Reading a nanobody's grip on an acetyltransferase, one round at a time

A phenylalanine on a β-strand stands out in this site: a nonpolar ring that a partner can cover, with a lysine and an arginine also within the binder's reach. The target is an N-acetyltransferase domain-containing protein from the Terrabacteria group, and the binder is a nanobody. Everything below, structures and outcomes alike, is what a structure prediction model expects, not a measurement, and real binding may differ.

Target: MVPGNTDIANYSSFNNMVDRLNCSEVDEGFVPTTTLFYFKDSIIIGAVDIRHQLNDKLSNIGGHVGYGVAKSYRGKGYATILLEKALDELKTLNVEVVLMTCNPLNFASQTVMKKCGGYQIESYIKKNGKPVHRYHIPNTK
Starting nanobody: QVQLQESGGGLVQAGGSLRLSCAASGSINSYNAMGWYRQAPGKQREFVAISLGYRTFSAGSVKGRFTISRDNAKNTVYLQMNSLEPEDTAVYYCNVISNEEDYWGQGTQVTVSA

In silico complex, binder last:
């Protein structure tokens, strides 16, 4: 199976989805965000949340991009595709260094970040003493 | 580890309304994705709407007619279906993603008569 534009909702439907998810007002504590869904066989199998800018909280935990892939579809390259789409969107927003974070034990996510050119930076230590791994991904045009 | 109880289906005339409910229990919290799919006879199951955290999204075919909402205190998702058309006739399935697994309800039949 070859992932690509044919596996995403058609342009008109997909743009309508994005428009509904792009908030015209930023809620307190929230930033402008775009959400993309990956459709396979008419079912959502993955999603990526793209934060257009960082606030203090997101600069430590969360970063610019969060994604998920349904368990039965993992290990098949979909996470990389979702991240690549997010990086493309962030390029149009002139975000030249993308921040991502993850649980240190999430080796799959860290592998995907490294495949996309990411490198680890100083971790953030939560109030409970547990670290959050943080990555920068160069994202220049 | 997640149980889903769907309700609210039935028979309705074209132009009518129905409200579906799906109550989730077990290993679930307010950040789990909850949504609706439907499957008409002889067709592939298709996406209808999803509640993802504090955002909602619906398929273009139901945009403006169906509204998804969520009561996080009850771990319940609702689908308000207005201006129903015969082509909306299908079994509607609740879906929850918890611990990175998909959980599906048993389905509730919606029949829209001409």
């Amino acid at each position: 199976m070859v992932p690509g534009n044919t596996d995403i909702a058609n342009y008109s439907s997909f743009n309508n989805m994005v428009d509904r998810l792009n908030c015209s007002e930023v809620d307190e504590g929230f930033v402008p965000t775009t959400t993309l869904f990956y459709f396979k066989d008419s079912i959502i199998i993955g999603a990526v949340d793209i934060r257009h800018q960082l606030n203090d909280k997101l600069s430590n935990i969360g970063g610019h991009v969060g994604y998920g892939v349904a368990k039965s579809y993992r290990g098949k390259g979909y996470a990389t595709i979702l991240l690549e789409k997010a990086l493309d969107e962030l390029k149009t927003l002139n975000v030249e260094v993308v921040l991502m974070t993850c649980n240190p034990l999430n080796f799959a996510s860290q592998t995907v970040m490294k495949k996309c050119g990411g490198y680890q930076i100083e971790s953030y230590i939560k109030k409970n003493g547990k670290p959050v791994h943080r990555y920068h991904i160069p994202n220049t045009k | 580890q997640v149980q889903l109880q769907e309700s609210g289906g039935g028979l309705v005339q074209a132009g009518g309304s129905l409200r579906l409910s799906c109550a989730a229990s077990g290993s679930i919290n307010s950040y789990n994705a909850m949504g609706w799919y439907r499957q008409a006879p002889g067709k592939q199951r298709e996406f209808v709407a999803i509640s993802l955290g504090y955002r909602t999204f619906s398929a273009g075919s139901v945009k403006g007619r169906f509204t998804i909402s969520r009561d996080n205190a009850k771990n319940t998702v609702y689908l308000q279906m207005n201006s129903l058309e015969p082509e909306d006739t299908a079994v509607y399935y609740c879906n929850v993603i918890s611990n990175e697994e998909d959980y599906w309800g048993q389905g509730t039949q919606v029949t829209v008569s001409a």

Residues are numbered sequentially along each chain shown, not by an antibody scheme. The phenylalanine is the target's F37. In the starting model, the binder's L52 and F57, both in CDR2, pack against it. In CDR3, binder E100 and E101 form salt bridges with target R74 and K71. Framework residues Y37, Q44 and F47 hold the strand edge around S42 to I44. Each round changes the current lead, and a change is kept only if the result outranks it.

1. In CDR2, what happens with R55K, F57W and S58R together? The trio is disfavored by the calculation, so the start remains the current lead. F57 had packed on target L21 and F37, while R55 and S58 made only light contacts. The new side chains have no reliable placement. Tryptophan's extra bulk may fit poorly beside L21 and F37, but the round cannot single it out.

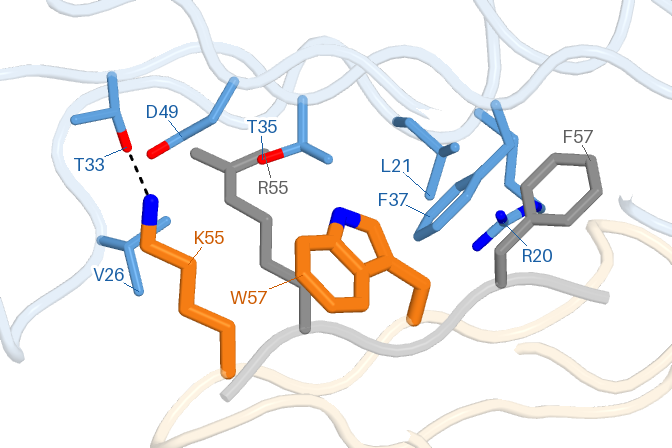
F57W and R55K near target L21, T35 and F37, with the old side chain in gray, the new one in orange and the target's residues in blue. Throughout, dashed lines are the polar contacts of just the one model drawn; the text follows the consensus of the predictions, so the two can differ.

2. Can CDR2 take L52Y, Y54N and S58I while CDR3 takes E100A? This is inferior by the score, and the lead stands. L52 had packed on F37, Y54 on F30, and E100 had paired with R74. The new contacts can't be read with confidence. Alanine has no charge to offer R74, which may contribute to the predicted loss.

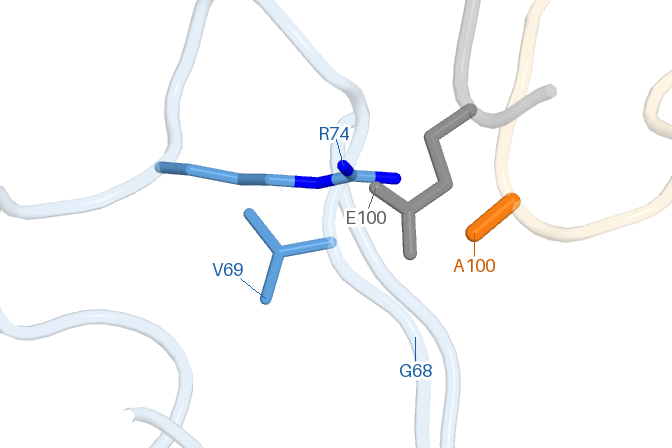
E100A beside target G68, V69 and R74.

3. What if side chains are trimmed with Y54G, R55G and F57M in CDR2 and E100G in CDR3? The calculation shows a predicted loss, and nothing carries forward. Gone are Y54's packing on F30 and E100's charge pairing with R74, while F57's ring on L21 and F37 gives way to a flexible chain. With four mutations and no dependable pose, the blame stays shared.

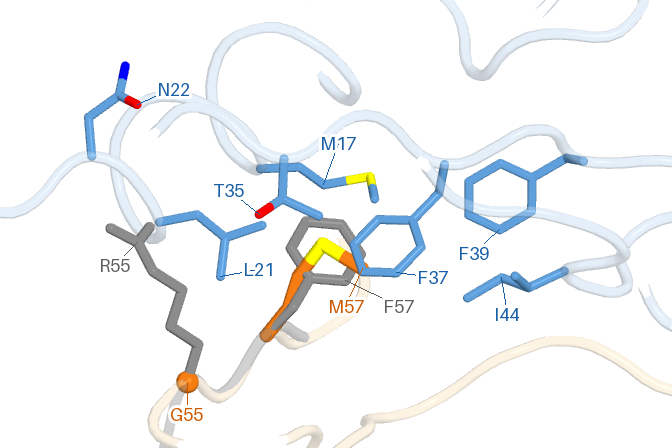
F57M and R55G, laid onto the earlier design's pose, near target L21, T35 and F37.

4. Are gentler swaps tolerated: Y54M and F57Y in CDR2, E100D in CDR3? Together they are predicted to diminish binding, leaving the lead unchanged. Aspartate keeps the negative charge that faces R74 but is shorter, and tyrosine adds a polar group where F57 met nonpolar L21 and F37. Either could matter. The model gives no firm view of the new contacts.

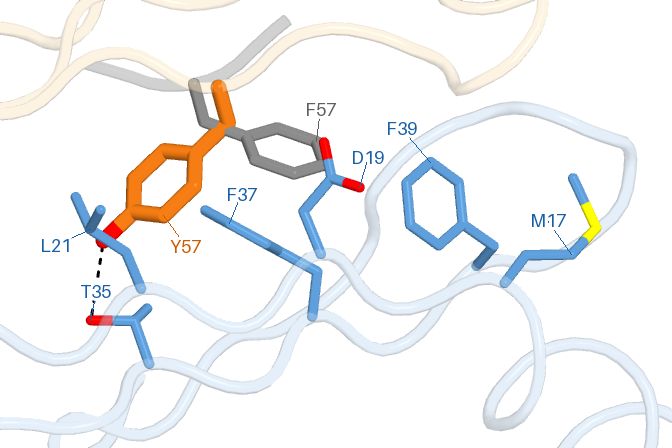
F57Y near target L21, T35, F37 and F39.

5. How does CDR2 fare with two polar residues, I50N and F57S? The pair is disfavored by the calculation and is dropped. I50 had touched F37 and I44 lightly, and F57 had packed on L21 and F37. These are nonpolar neighbors, so small polar side chains probably cover them less well, though the modelled placement is uncertain.

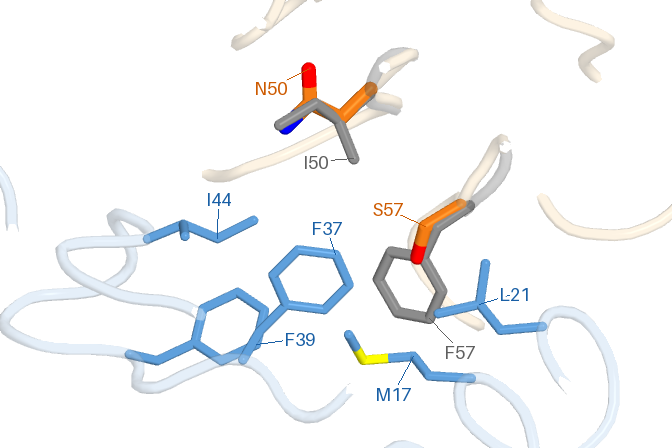
F57S and I50N, laid onto the earlier design's pose, near target L21, F37 and I44.

6. Would Y54F in CDR2 go well with E100Y and D102S in CDR3? By the score, the combination is inferior to the current lead, which stays. E100 had paired its charge with R74, and D102 had brushed A70. Tyrosine is neutral, so it cannot replace that salt bridge. This is a plausible cost, not a proven one, as the new arrangement is unclear.

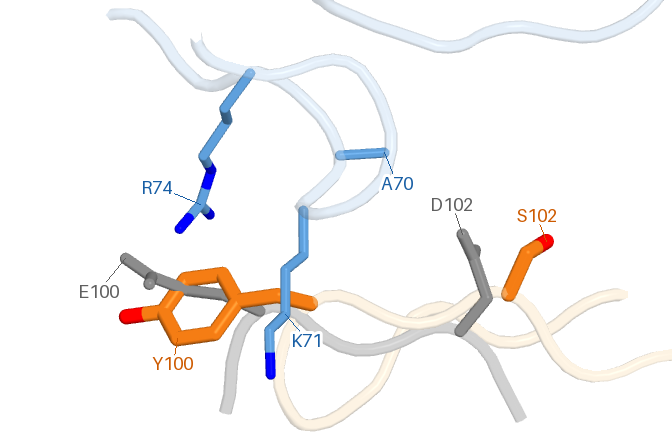
E100Y and D102S near target A70, K71 and R74.

7. What do two glycines do, R55G in CDR2 and E100G in CDR3? They bring a predicted loss, and the lead is kept. R55 had made only slight contact with N22, T33 and T35, whereas E100 had formed a salt bridge with R74. Losing that charge may be the larger cost, but no trustworthy pose confirms it.

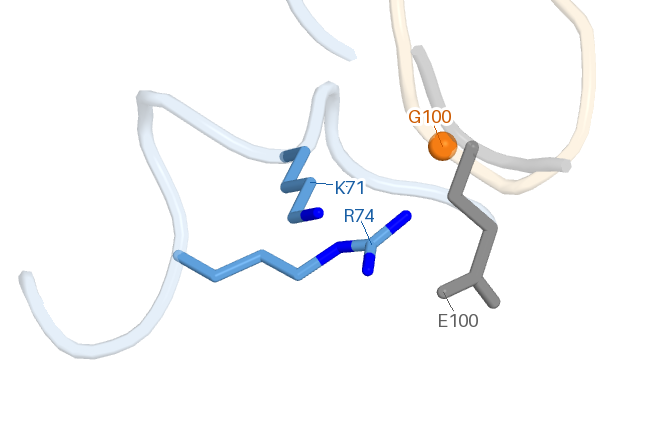
E100G, laid onto the earlier design's pose, near target K71 and R74.

8. Does adding E101D to R55G and E100G change the picture? Measured against the same lead, the triple is also inferior by the score and is set aside. E101 had packed on K71 and formed a salt bridge with it. Aspartate retains the charge, so the glycines may weigh more here, but the interface is not confidently modelled.

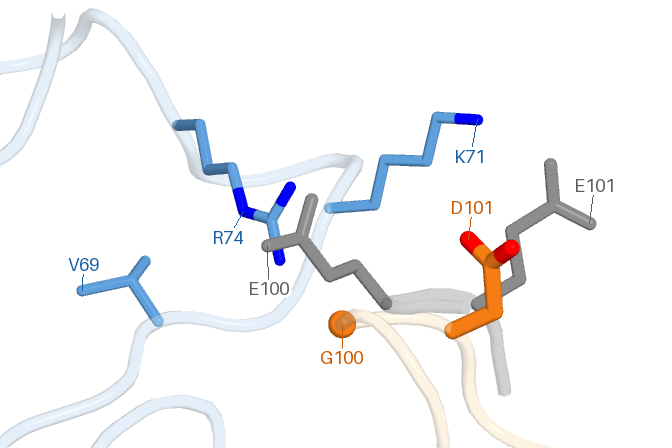
E100G and E101D near target V69, K71 and R74.

9. In CDR2, can I50S and S58T be accommodated? The pair is predicted to diminish binding, so the lead does not move. I50 had grazed F37 and I44, and S58 had grazed R20. Serine offers less nonpolar surface to F37 and I44, a likely reason given that the other neighbor was barely involved. The resulting pose is unsettled.

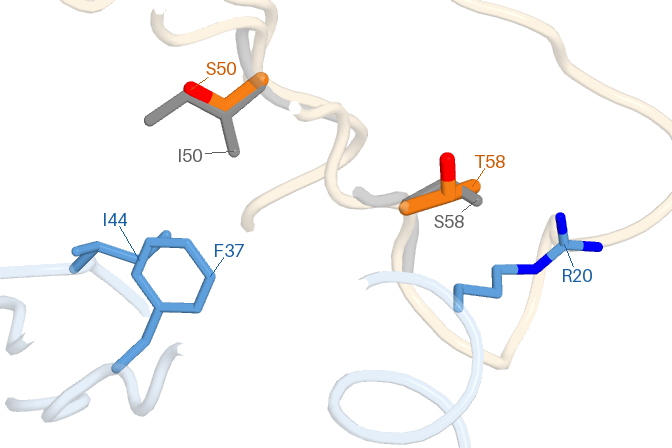
I50S and S58T, laid onto the earlier design's pose, near target R20, F37 and I44.

10. What of N29S and N32D in CDR1 with R55G in CDR2? They are disfavored by the calculation, and the starting design still leads. Neither asparagine had a steady contact with the target, and R55 had only a light one with N22, T33 and T35. The contacts do not explain the result.

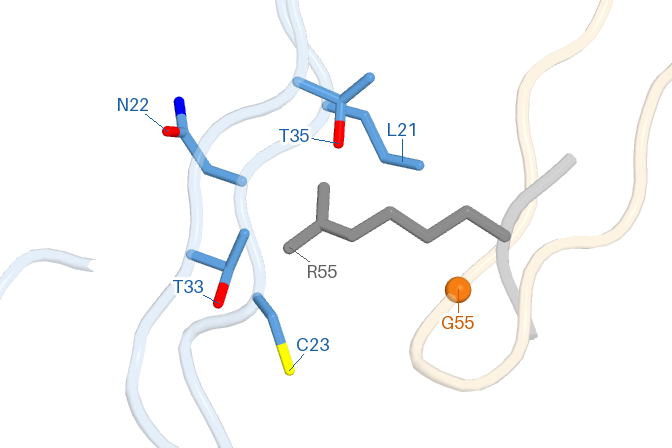
R55G near target N22, C23, T33 and T35.

11. How does the lead respond to Y54G in CDR2 with I97M and D102I in CDR3? This round is far superior by the score, and all three mutations carry forward. G54 gives up the packing on F30, M97 now touches I44, I45 and A70, and I102 packs on A70. Replacing a charged residue with a nonpolar one beside alanine probably helps. The whole pose also shifts, bringing R55 to T35 and D49, so no mutation earns sole credit.

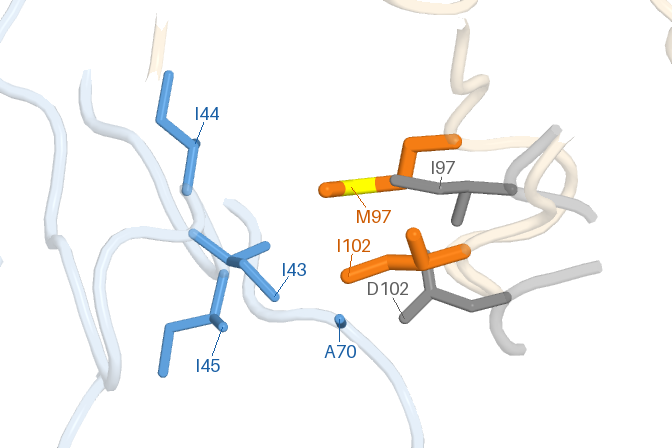
D102I and I97M near target I43, I44, I45 and A70.

12. From this new lead, what follows from R55S in CDR2 with E100D, E101Y and I102W in CDR3? A large predicted loss, and the lead holds. R55 had hydrogen-bonded to T35 and formed a salt bridge with D49, E100 had paired with R74, and I102 had covered A70. Serine has no charge for D49, which may be part of the cost. The new contacts are not reliable.

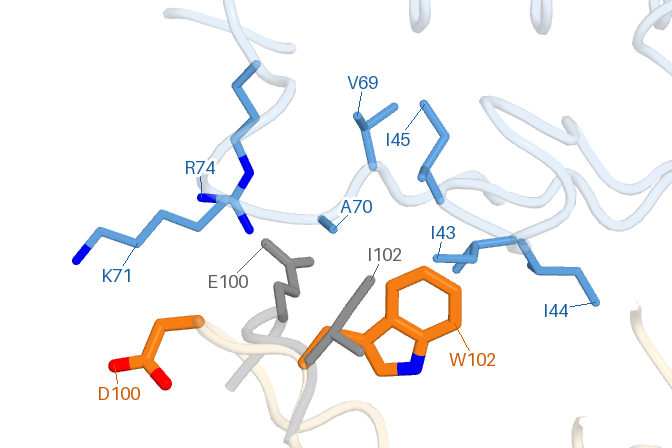
I102W and E100D, laid onto the earlier design's pose, near target I45, A70, K71 and R74.

13. In CDR2, can L52F make up for R55G? The calculation disfavors the pair, and it is rejected. F52 reaches further than L52, packing on Y11 and T35 as well as F37. But G55 loses the T35 hydrogen bond and the D49 salt bridge, and F57 no longer packs on T35. The lost charge pairing probably outweighs the added ring contacts.

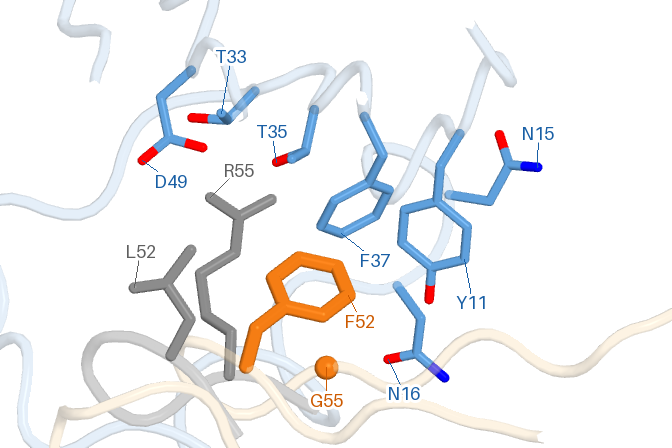
L52F and R55G near target Y11, T35, F37 and D49.

14. What if R55G and F57Y in CDR2 join E100G and E101D in CDR3? The set is inferior by the score and goes no further. Y57 packs on L21, N22 and F37, D101 forms a salt bridge with K71, and the backbone of N99 gains a hydrogen bond to K71. Yet the salt bridges to D49 and R74 vanish, a likely drawback.

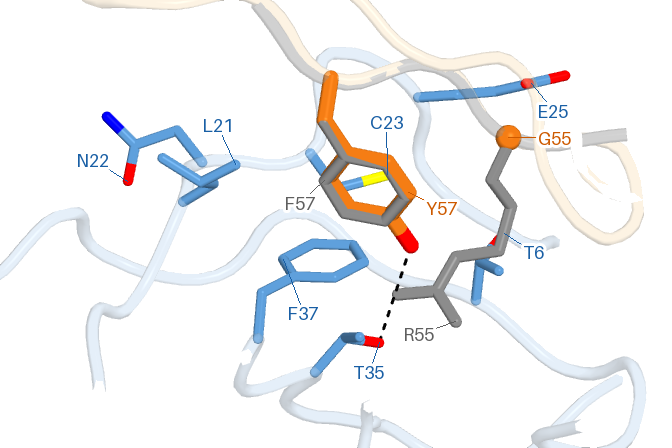
F57Y and R55G, with the old binder laid onto the new pose, near target L21, N22, T35 and F37.

15. How do L52F and S58T in CDR2 combine with I102G in CDR3? They are predicted to diminish binding by a large margin, and the lead survives. F52 still packs on F37, and T58 just reaches N5, T6 and D7. G102, however, no longer touches A70. The missing nonpolar side chain is a reasonable suspect, though the pose shifts too.

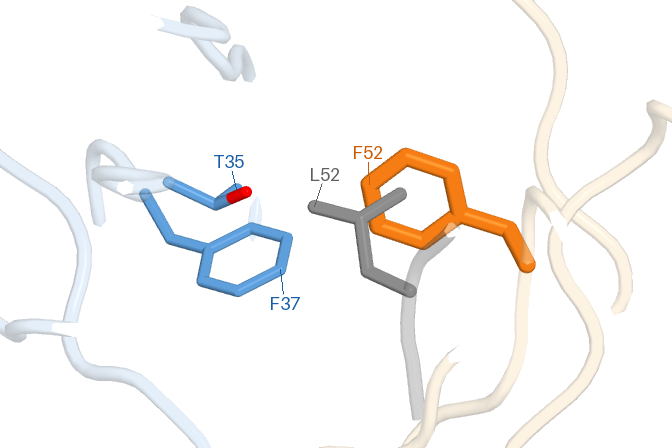
L52F near target T35 and F37.

16. Does the lead accept L52H in CDR2 with E101D in CDR3? This pair is favored by the calculation, and both mutations are carried forward. H52 packs on T35 and F37 and hydrogen-bonds to D49, which L52 could not do. D101 keeps packing on K71 and hydrogen-bonds to its backbone. A polar ring probably suits a spot between F37 and D49, but the two changes are not separated.

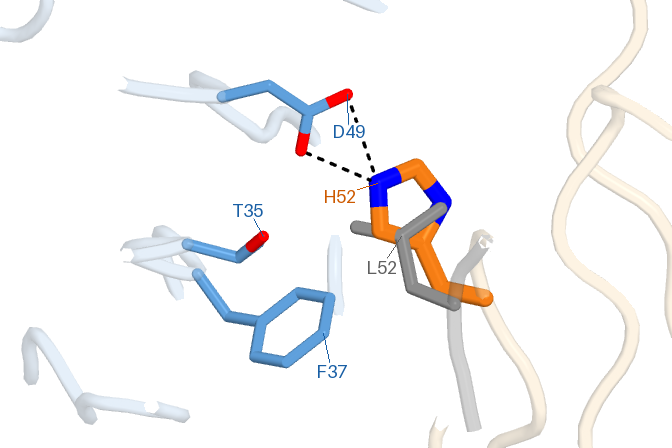
L52H near target T35, F37 and D49.

17. What comes of N29S and A33M in CDR1, F57M in CDR2 and E100G in CDR3? A predicted gain, and the set becomes the current lead. M33 packs on F37, I44 and A47, where A33 had no steady contact. M57 packs on Y11 and F37, and G100 pairs with K71 through its backbone. S29 remains out of steady contact. The added nonpolar surface likely helps, with credit shared.

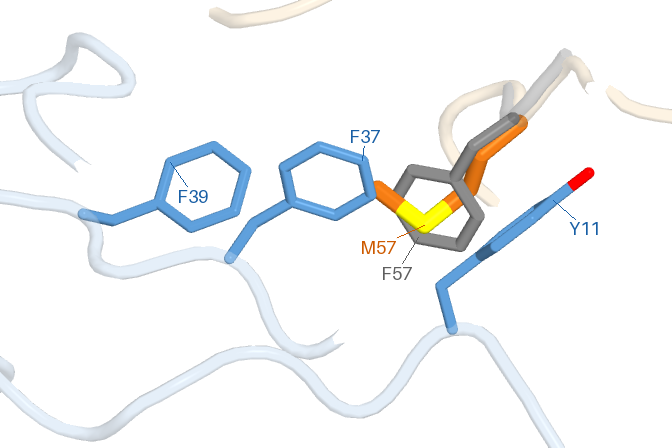
F57M, with the old binder laid onto the new pose, near target Y11, F37 and F39.

18. Can CDR3 take G100E, D101S and I102F? The trio is disfavored by the calculation, and the lead is retained. E100 regains a salt bridge with R74, and F102 spreads over I43, I44, I45, A70 and Y73. But S101 loses K71, H52 stops packing on F37, and N99 loses its backbone bond. Serine's lack of charge beside K71 may be one cost.

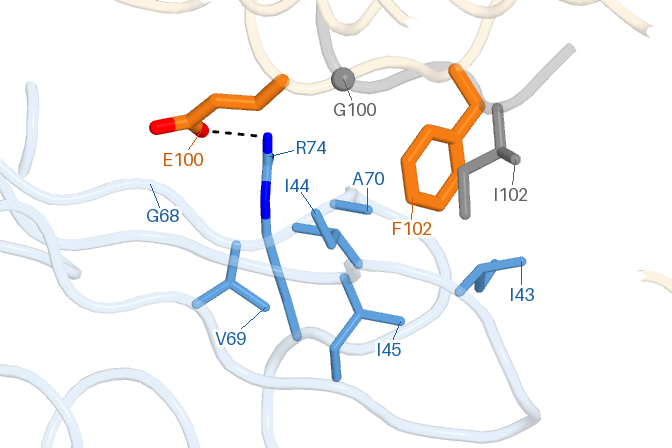
I102F and G100E near target I44, I45, A70 and R74.

The best design overall is therefore the one from round 17, far superior to the start by the score.

Final nanobody: QVQLQESGGGLVQAGGSLRLSCAASGSISSYNMMGWYRQAPGKQREFVAISHGGRTMSAGSVKGRFTISRDNAKNTVYLQMNSLEPEDTAVYYCNVMSNGDIYWGQGTQVTVSA

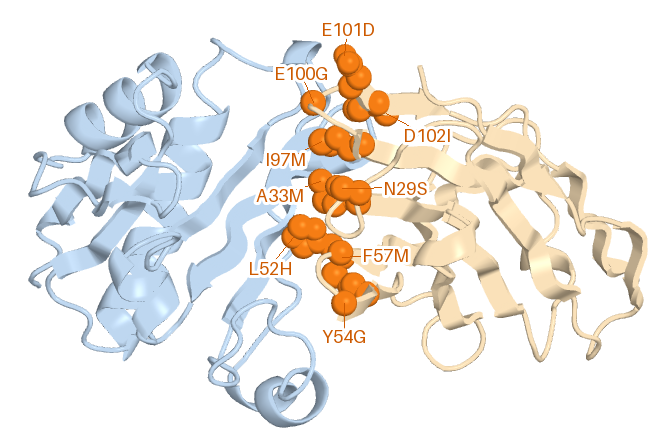
The whole final complex, with the target in pale blue, the binder in pale orange and the side chains that differ from the start as orange spheres.

What does this target want from a binder? The predictions favor nonpolar cover over F37 and its neighbors: methionine at 33 and 57, isoleucine at 50, and the framework's Y37 and F47 along I43, I44 and F39. M57 also lost in an earlier group, so its value may depend on the pose. At 52, histidine is favored, since it can meet both F37 and D49; tyrosine and phenylalanine appear only in losing sets.

They also favor keeping R55, which bonds to T33 and T35 and pairs with D49. Lysine, glycine and serine there all came in losing groups. Near K71, an acidic residue at 101 looks useful, while tyrosine and serine fared poorly in company. Position 100 is less settled: glycine lost several times before joining a winning set, where its backbone holds K71. Beside A70, isoleucine at 102 is favored, with methionine at 97 nearby; glycine, phenylalanine and tryptophan at 102 all sat in losing sets.

What to avoid, on these predictions, is polar residues at 50, loss of charge at 55 or 101, and the assumption that more contacts mean a better design.